Engineering a nanobody against a clostridial DUF4111 domain

The surface covered by this nanobody has three parts: a helix at the N-terminus of the target, the end of a second helix with its following loop, and the C-terminal stretch. The target is a DUF4111 domain-containing protein from Clostridium sp. AM29-11AC. Every structure and binding effect described here is predicted by computation, and none is measured.

Target sequence: MYPLYTVASNYSDTLDCVEEIVNNPVYCILNLCRFYALIRDDLTLSKYDGGKWALENMDSNYNDVIKNAMEDYLSDTNNSYDNTRLKEFAGEAISLINDCVNTNKIRK

Starting nanobody: QVQLQESGGGLVQAGGSLRLSCTYSGQYSGLLATGWFRQAPGKERETVATIRSRSGGTQYADAVKGRFTISRDNAKDTVYLEMNSLKPEDTAVYYCASASPDGDGNPPVNWGQGTQVTVSS

Predicted starting complex, target first:
Amino acid sequence: MYPLYTVASNYSDTLDCVEEIVNNPVYCILNLCRFYALIRDDLTLSKYDGGKWALENMDSNYNDVIKNAMEDYLSDTNNSYDNTRLKEFAGEAISLINDCVNTNKIRK
Amino acid sequence: QVQLQESGGGLVQAGGSLRLSCTYSGQYSGLLATGWFRQAPGKERETVATIRSRSGGTQYADAVKGRFTISRDNAKDTVYLEMNSLKPEDTAVYYCASASPDGDGNPPVNWGQGTQVTVSS
């Protein structure tokens, strides 16, 4: 898949993750991280490397959430996640991503 | 739906230059990326160049690196493809396409109608 369709597909996946983060925290946390790296800095990262990048590039308040997802992704561990924290993370991540998207509300 | 219109194609001698334009209009909530693609007779459509809407980051096919430049003019809602050192093998219909993040449909990529570029020897 060429970069254009990959970006479109990944954006759709990240929108779904905002609603699914409580049910699938590891996938959604890391997917939000790696898509933010993609849209902000043009970096194509694995899920694990997306998390690593996010530890250095997102609010450190969420480092525990990101580190837990990275651990579970790599090690098949099953960390507990606080649903309120997950929703806060998703809200912050999607806000950052949307600020990077060229939102043009051209109306006829 | 975002609408895309290409222009600037034509006939040019080998070694020459052309500048293609892709102007977007209509209703959309945002753009992730715009790309130029081409299809020569009897061949599959291939990616030529892409540009990210926010960062301006670019990517090029190996066959055009150093000869083609993709750029964007936000004030004109236009993405350009500057084609230099053209070769007969660059002859194709050139299309622009844009990834729209407004979630309208699946897939969220919209295409222009194409513009012919012909490079004579």

Numbering runs sequentially along each chain, without an antibody scheme. In the starting model, binder L32 in CDR1 rests against target V7, Y11, I39 and V101. In CDR2, R52 and S55 engage target D42, while CDR3 and framework F37 and W111 line the target's first helix. Each variant is compared with the parent sequence, the best design so far, which changes only when a variant improves on it.

With S53N+S98L, predicted binding is much weaker. In the parent, S53 in CDR2 has no persistent contact and S98 in CDR3 only grazes target L4. Both replacements are larger, but the variant cannot be placed reliably on the target, so the cause is unclear.

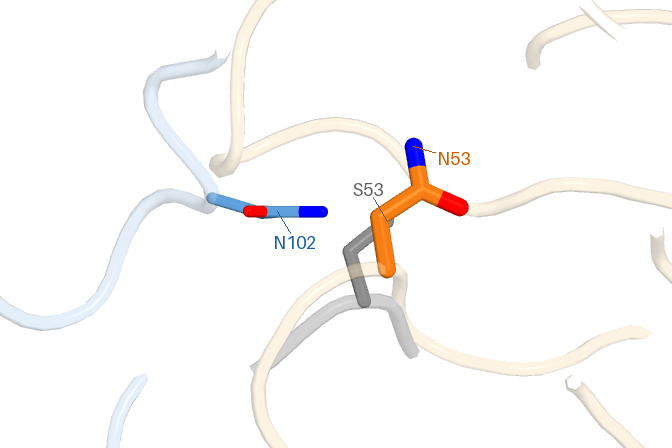
S53N near target N102, with the variant overlaid on the parent's pose and, as in all close-ups, the old side chain gray, the new one orange and target residues blue. Dashes in these pictures mark polar contacts in a single prediction; the description keeps to bonds found in a majority of the models.

S98D+A99G reduces predicted binding. Both CDR3 positions face target L4, with A99 making the firmer contact. The variant's pose is uncertain, but removing a methyl group and placing a charge near leucine could each weaken a nonpolar contact.

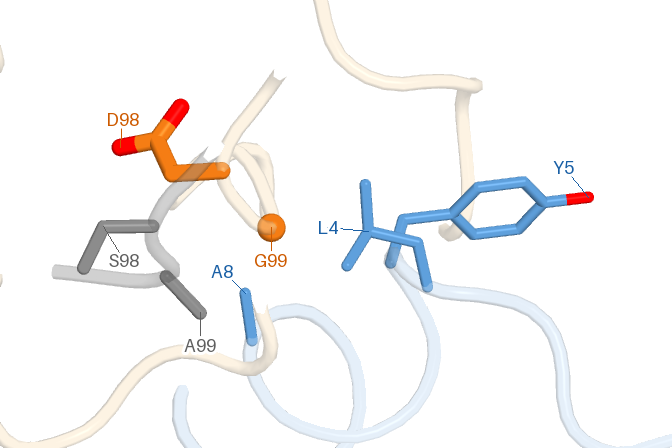
S98D and A99G with target L4, Y5 and A8.

Computed binding goes down with T34I+P101V+P107I. In the parent, T34 in CDR1 brushes target L4, P101 meets target Y11 and V101, and P107 lies against target Y5. No dependable pose emerges. Replacing two prolines may loosen CDR3, although the three effects cannot be separated.

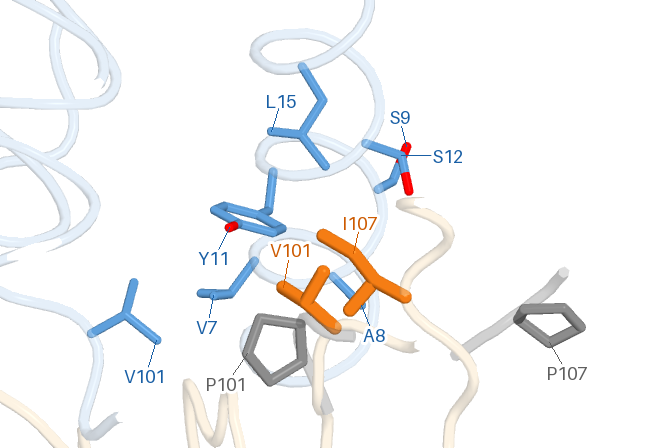
P101V and P107I overlaid on the parent's pose, near target A8, Y11 and V101.

For G35Y+P107F, the predicted effect is strongly negative. Aromatic rings replace a CDR1 glycine at the edge of target L4 and the proline against target Y5. The binding geometry is unresolved, and crowding at either position is plausible.

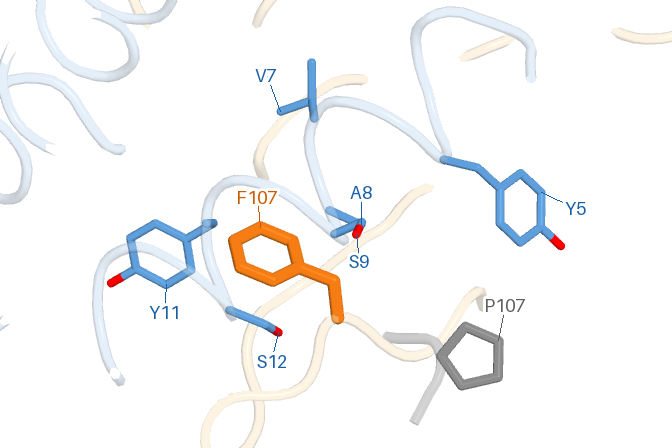
P107F overlaid on the parent's pose, near target Y5, A8 and Y11.

G26F+G57N leaves predicted binding essentially unchanged. G26 in CDR1 skims target I106 and K108, and phenylalanine finds no steady partner there. In CDR2, N57 turns a marginal contact with target D42 into packing and a hydrogen bond, and R54 gains a hydrogen bond to the backbone of target R40. Extra contacts need not give a net benefit, and the starting sequence remains the parent.

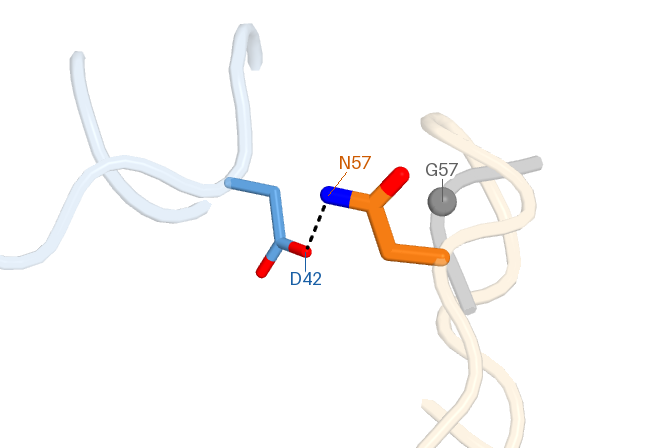
G57N beside target D42.

Predicted affinity increases with R54Y+P101V. R54 in CDR2 hydrogen-bonds to the backbone of target D99 and touches target C100. Tyrosine gives up that bond but lies against both target R40 and C100, perhaps because its neutral ring suits an arginine neighbor better than another positive charge does. Binder V101 keeps the proline's partners, target Y11 and V101.

Elsewhere, binder S29 and L31 gain backbone hydrogen bonds with the backbones of target T103 and V101. Binder P107 moves from target Y5 to Y11, while Q59 and A99 lose their contacts with target P3 and L4. P101V also appeared in a variant with weaker predicted binding, so its own contribution is uncertain. Both substitutions enter the parent sequence.

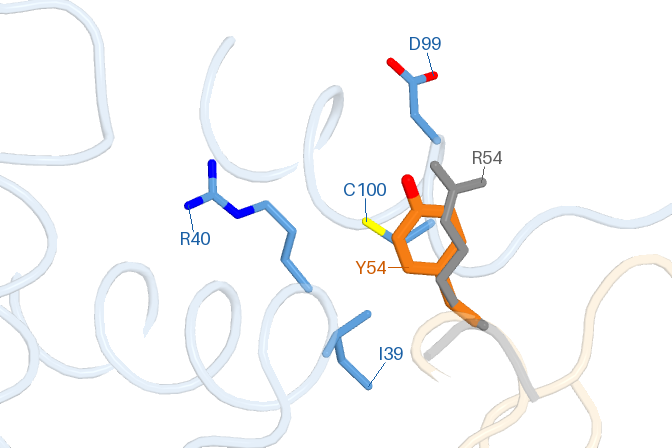
R54Y among target I39, R40, D99 and C100.

Y28D+G35I sharply decreases predicted affinity. Y28 in CDR1 rests on target T103, a contact that a short, charged aspartate may struggle to replace. Isoleucine again adds bulk at position 35, near target L4. With no reliable pose, both explanations remain tentative.

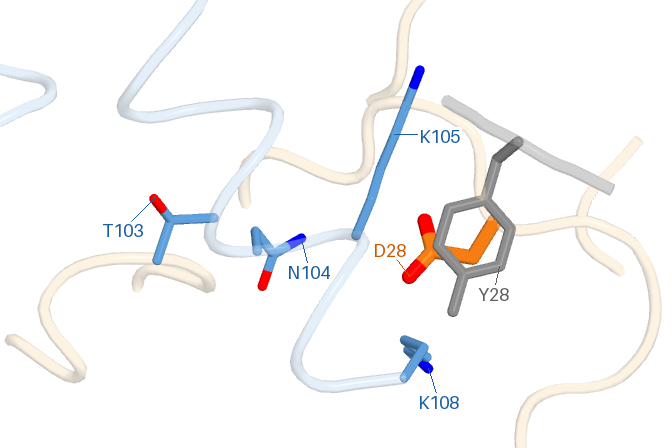
Y28D near target T103, N104, K105 and K108.

With T34S+R52I+S100T, predicted binding is improved. R52 touches target L38 and forms a salt bridge with target D42. Isoleucine loses the salt bridge but contacts both target L38 and I39, suggesting that nonpolar packing can outweigh an ion pair here. S34 still only brushes target L4, and CDR3 position 100 has no steady partner before or after. Binder Q59 gains contact with target M1. The benefit belongs to the three substitutions together, and all are carried forward.

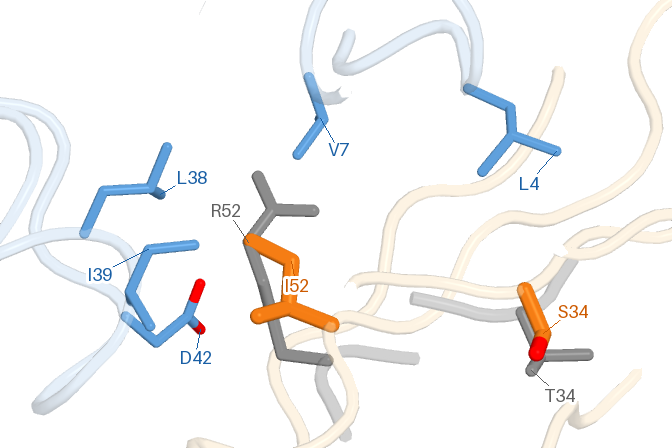
R52I and T34S with target L4, L38, I39 and D42.

Computed binding goes down steeply with G35N+Y54L+Q59V. The variant fills the space at G35, removes the ring lying against target R40 and C100, and shortens the CDR2 side chain touching target M1. Its placement is too uncertain to show which change matters most.

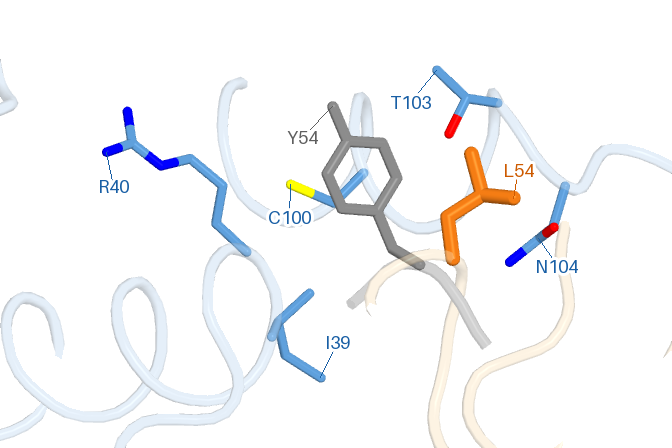
Y54L near target I39, R40 and C100.

The predicted effect of S34T+S55I is negative. Position 34 grazes target L4 with either residue. S55, however, contacts target D41 and D42 and shares a backbone hydrogen bond with target I39, whereas isoleucine makes only slight contact with target R40. Neighboring Y54 also loses its packing against that arginine. A bulky nonpolar residue may fit this acidic turn poorly.

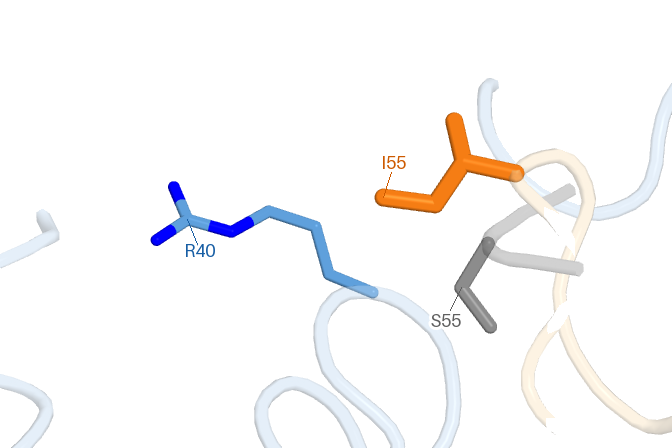
S55I beside target R40, with the parent overlaid on the variant's pose.

S34G+T50N+Y54S greatly reduces predicted binding. Position 34 and CDR2 position 50 remain marginal contacts near target L4. S54 touches target I39 and C100 and hydrogen-bonds to the I39 backbone, but lacks the ring's contact with target R40. Binder L31 and V101 also lose their interactions with target V101. The new hydrogen bond appears to be poor compensation.

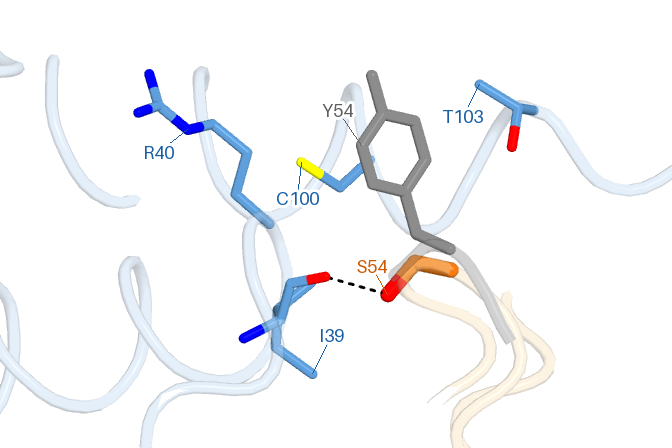
Y54S with target I39, R40, C100 and T103.

Predicted binding is far weaker for G30S+S55N+G57D, which yields no trustworthy pose. In the parent, G30 in CDR1 skims target V101 and N102, and S55 and G57 lie by target D42. An aspartate at 57 could repel that acid, and replacing glycines may strain the loops.

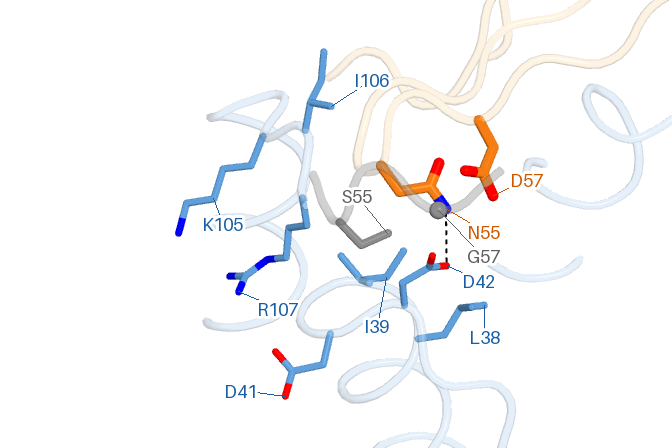
S55N and G57D near target I39, D41 and D42.

With I52F+G105Y, predicted affinity decreases markedly. Phenylalanine contacts target P3 and V7 instead of L38 and I39, and binder Y54 moves from target R40 and C100 to L38. The larger ring may be displacing CDR2. In CDR3, G105 brushes target Y11, S12 and L15, and tyrosine only brushes L15. Framework F37 and R45 gain contacts with target Y2, while Q59 loses target M1.

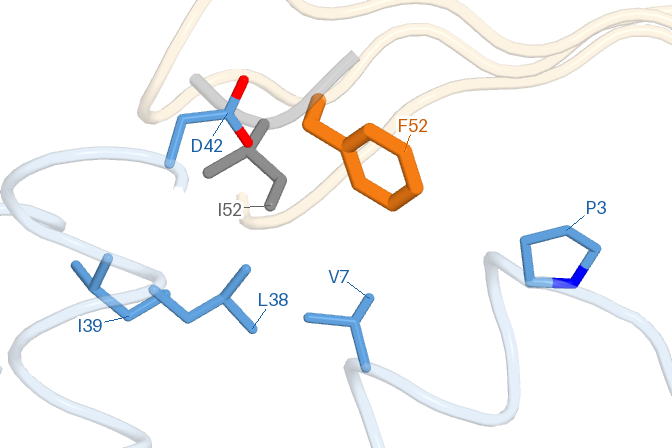
I52F with target P3, V7, L38 and I39.

G30N+G35M+V101L has a large negative effect on predicted binding. It enlarges the glycines near target N102 and L4, along with the valine that meets target Y11 and V101. The pose is undetermined, though a large predicted loss again accompanies a side chain at position 35.

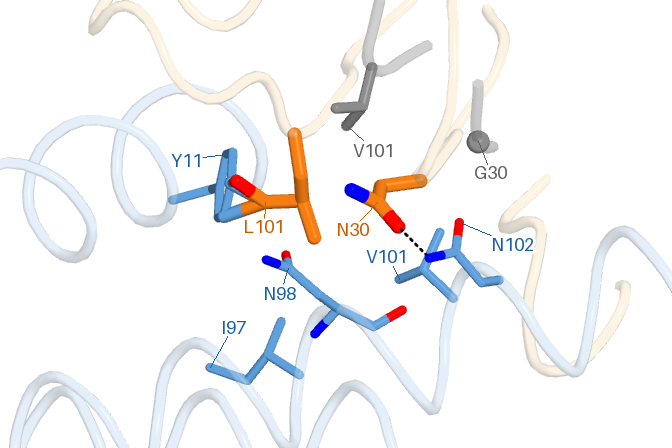
G30N and V101L near target Y11, V101 and N102.

For T50V+S55M+P107M, computed binding drops substantially. T50 lies at the edge of target Y2 and L4, S55 at the acidic turn, and P107 against target A8 and Y11. Long, flexible methionines may suit the latter two sites poorly, but no reliable structure is available to check this.

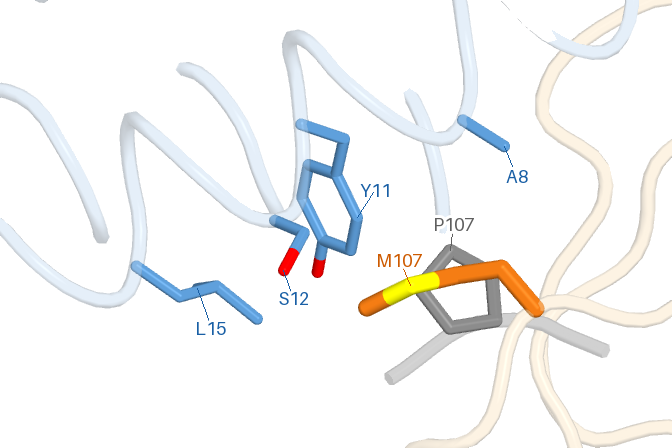
P107M near target A8, Y11, S12 and L15.

Predicted binding is stronger with S98R+P108S. Position 98 only grazes target L4 with either residue, and CDR3 position 108 has no persistent partner before or after, so direct contacts do not explain the result. Elsewhere, binder Q27 gains packing with target R107, F37 with target Y2, and T47 with target P3. Binder Q59 loses target M1, and binder V101 loses target V101. An indirect change in CDR3 shape is possible. This variant becomes the parent sequence.

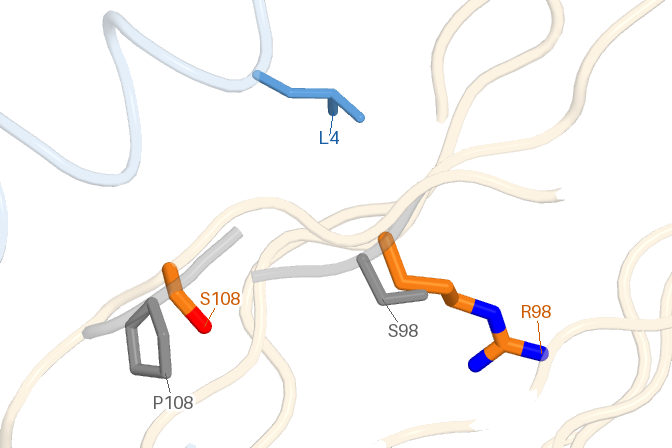
S98R and P108S with target L4.

L32Y+V109A lowers predicted affinity considerably. L32 sits among target V7, Y11 and V101, and V109 in CDR3 covers target L4 and Y5. Tyrosine may overfill the first site and alanine underfill the second, although the variant has no well-defined pose.

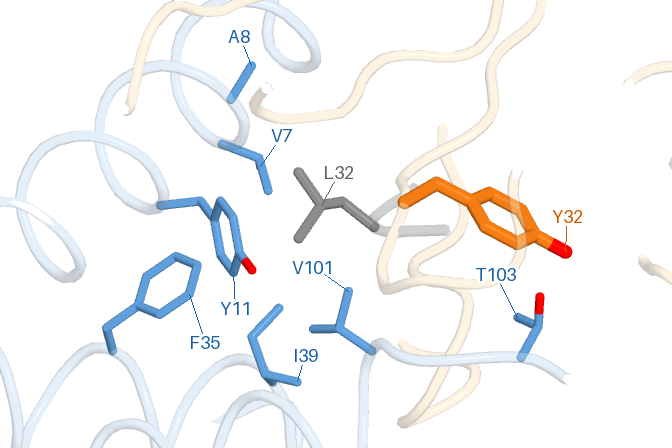
L32Y overlaid on the parent's pose, among target V7, Y11, I39 and V101.

With L32V+T50I+S55V, predicted binding is greatly reduced, and the pose shifts. V32 keeps the leucine's partners and adds target A8. Position 50 trades target P3 for M1 and L4, and V55 exchanges packing against target D41 and D42 for glancing contacts. Binder Q27, S53 and Q59 gain contacts, but F37 loses target Y2, and S29 and L31 lose their backbone bonds to target T103 and V101. The altered seating may cost more than the new packing provides.

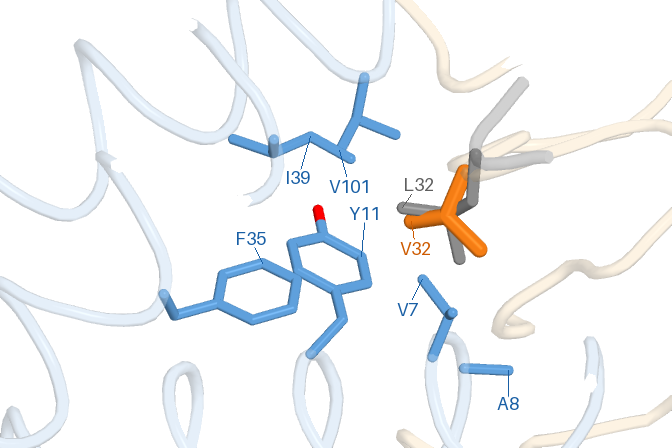
L32V among target V7, A8, Y11 and V101.

Computed binding goes down with S55Y+R98K. Tyrosine contacts target R40 and D41, where serine contacted D41 and D42. Lysine preserves the charge at 98 and the faint contact with target L4. Binder L32, R45 and I52 gain contacts with target A8, Y2 and D42, respectively. The contacts offer no clear explanation, though the result fits the other enlargements of S55.

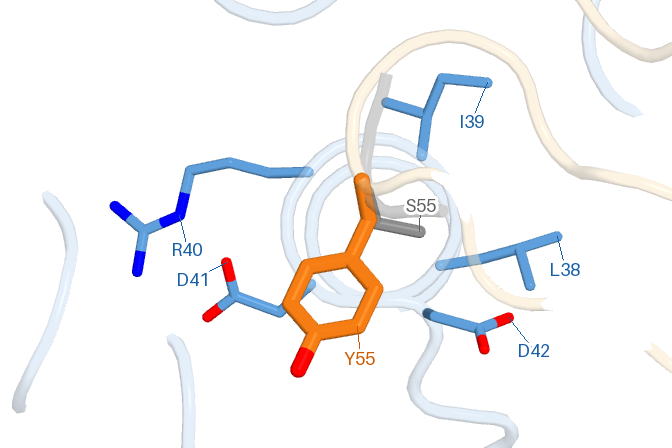
S55Y beside target R40, D41 and D42.

The best design overall carries T34S+R52I+R54Y+S98R+S100T+P101V+P108S. Its predicted binding is much stronger than that of the starting nanobody, and its interface is modelled with confidence.

Final nanobody: QVQLQESGGGLVQAGGSLRLSCTYSGQYSGLLASGWFRQAPGKERETVATIISYSGGTQYADAVKGRFTISRDNAKDTVYLEMNSLKPEDTAVYYCARATVDGDGNPSVNWGQGTQVTVSS

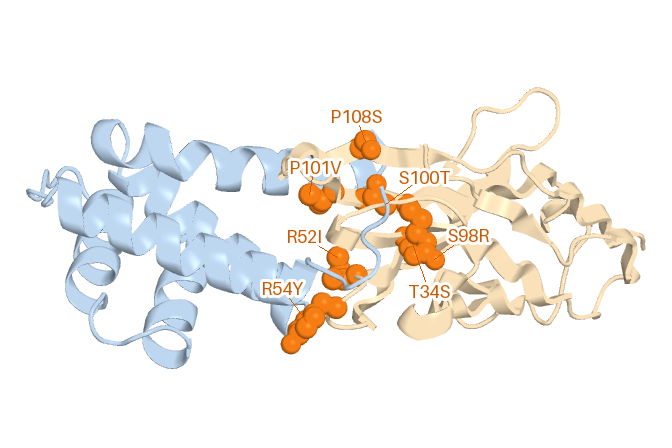
The final complex, with the target pale blue, the binder pale orange and side chains that differ from the start as orange spheres.

Because every variant combines substitutions, the preferences at single positions are inferences. Along the target's first helix, the predictions favor nonpolar side chains of closely matched size. Binder L32 covers target V7, Y11 and V101, binder V101 meets target Y11, and P107 lies against target A8, Y11 and S12. Binder V109 and framework F37 and W111 cover target Y2, L4 and Y5, with W111 also hydrogen-bonding to Y5. Binder R45 holds target Y2, and T47 and T50 touch target P3.

In CDR2, the predictions favor a branched aliphatic residue at 52 against target I39, an aromatic ring at 54 against target R40 and C100, and a small serine at 55 beside target D41 and D42. At the target's C-terminus, they favor a CDR1 conformation in which the backbones of S29 and L31 pair with target T103 and V101. Binder Y28 adds packing against target T103 and K105, Q27 engages target R107, and framework D77 forms a salt bridge with target K105. S34, R98, T100 and S108 belong to the favored sequence without a clear contact role.

The predictions argue against a side chain at binder position 35, larger residues at 55, aromatic rings at 32 or 52, and replacing T50, Y54 or P107. Overall, they favor snug packing that preserves the CDR1 backbone bonds over added bulk or an additional isolated hydrogen bond.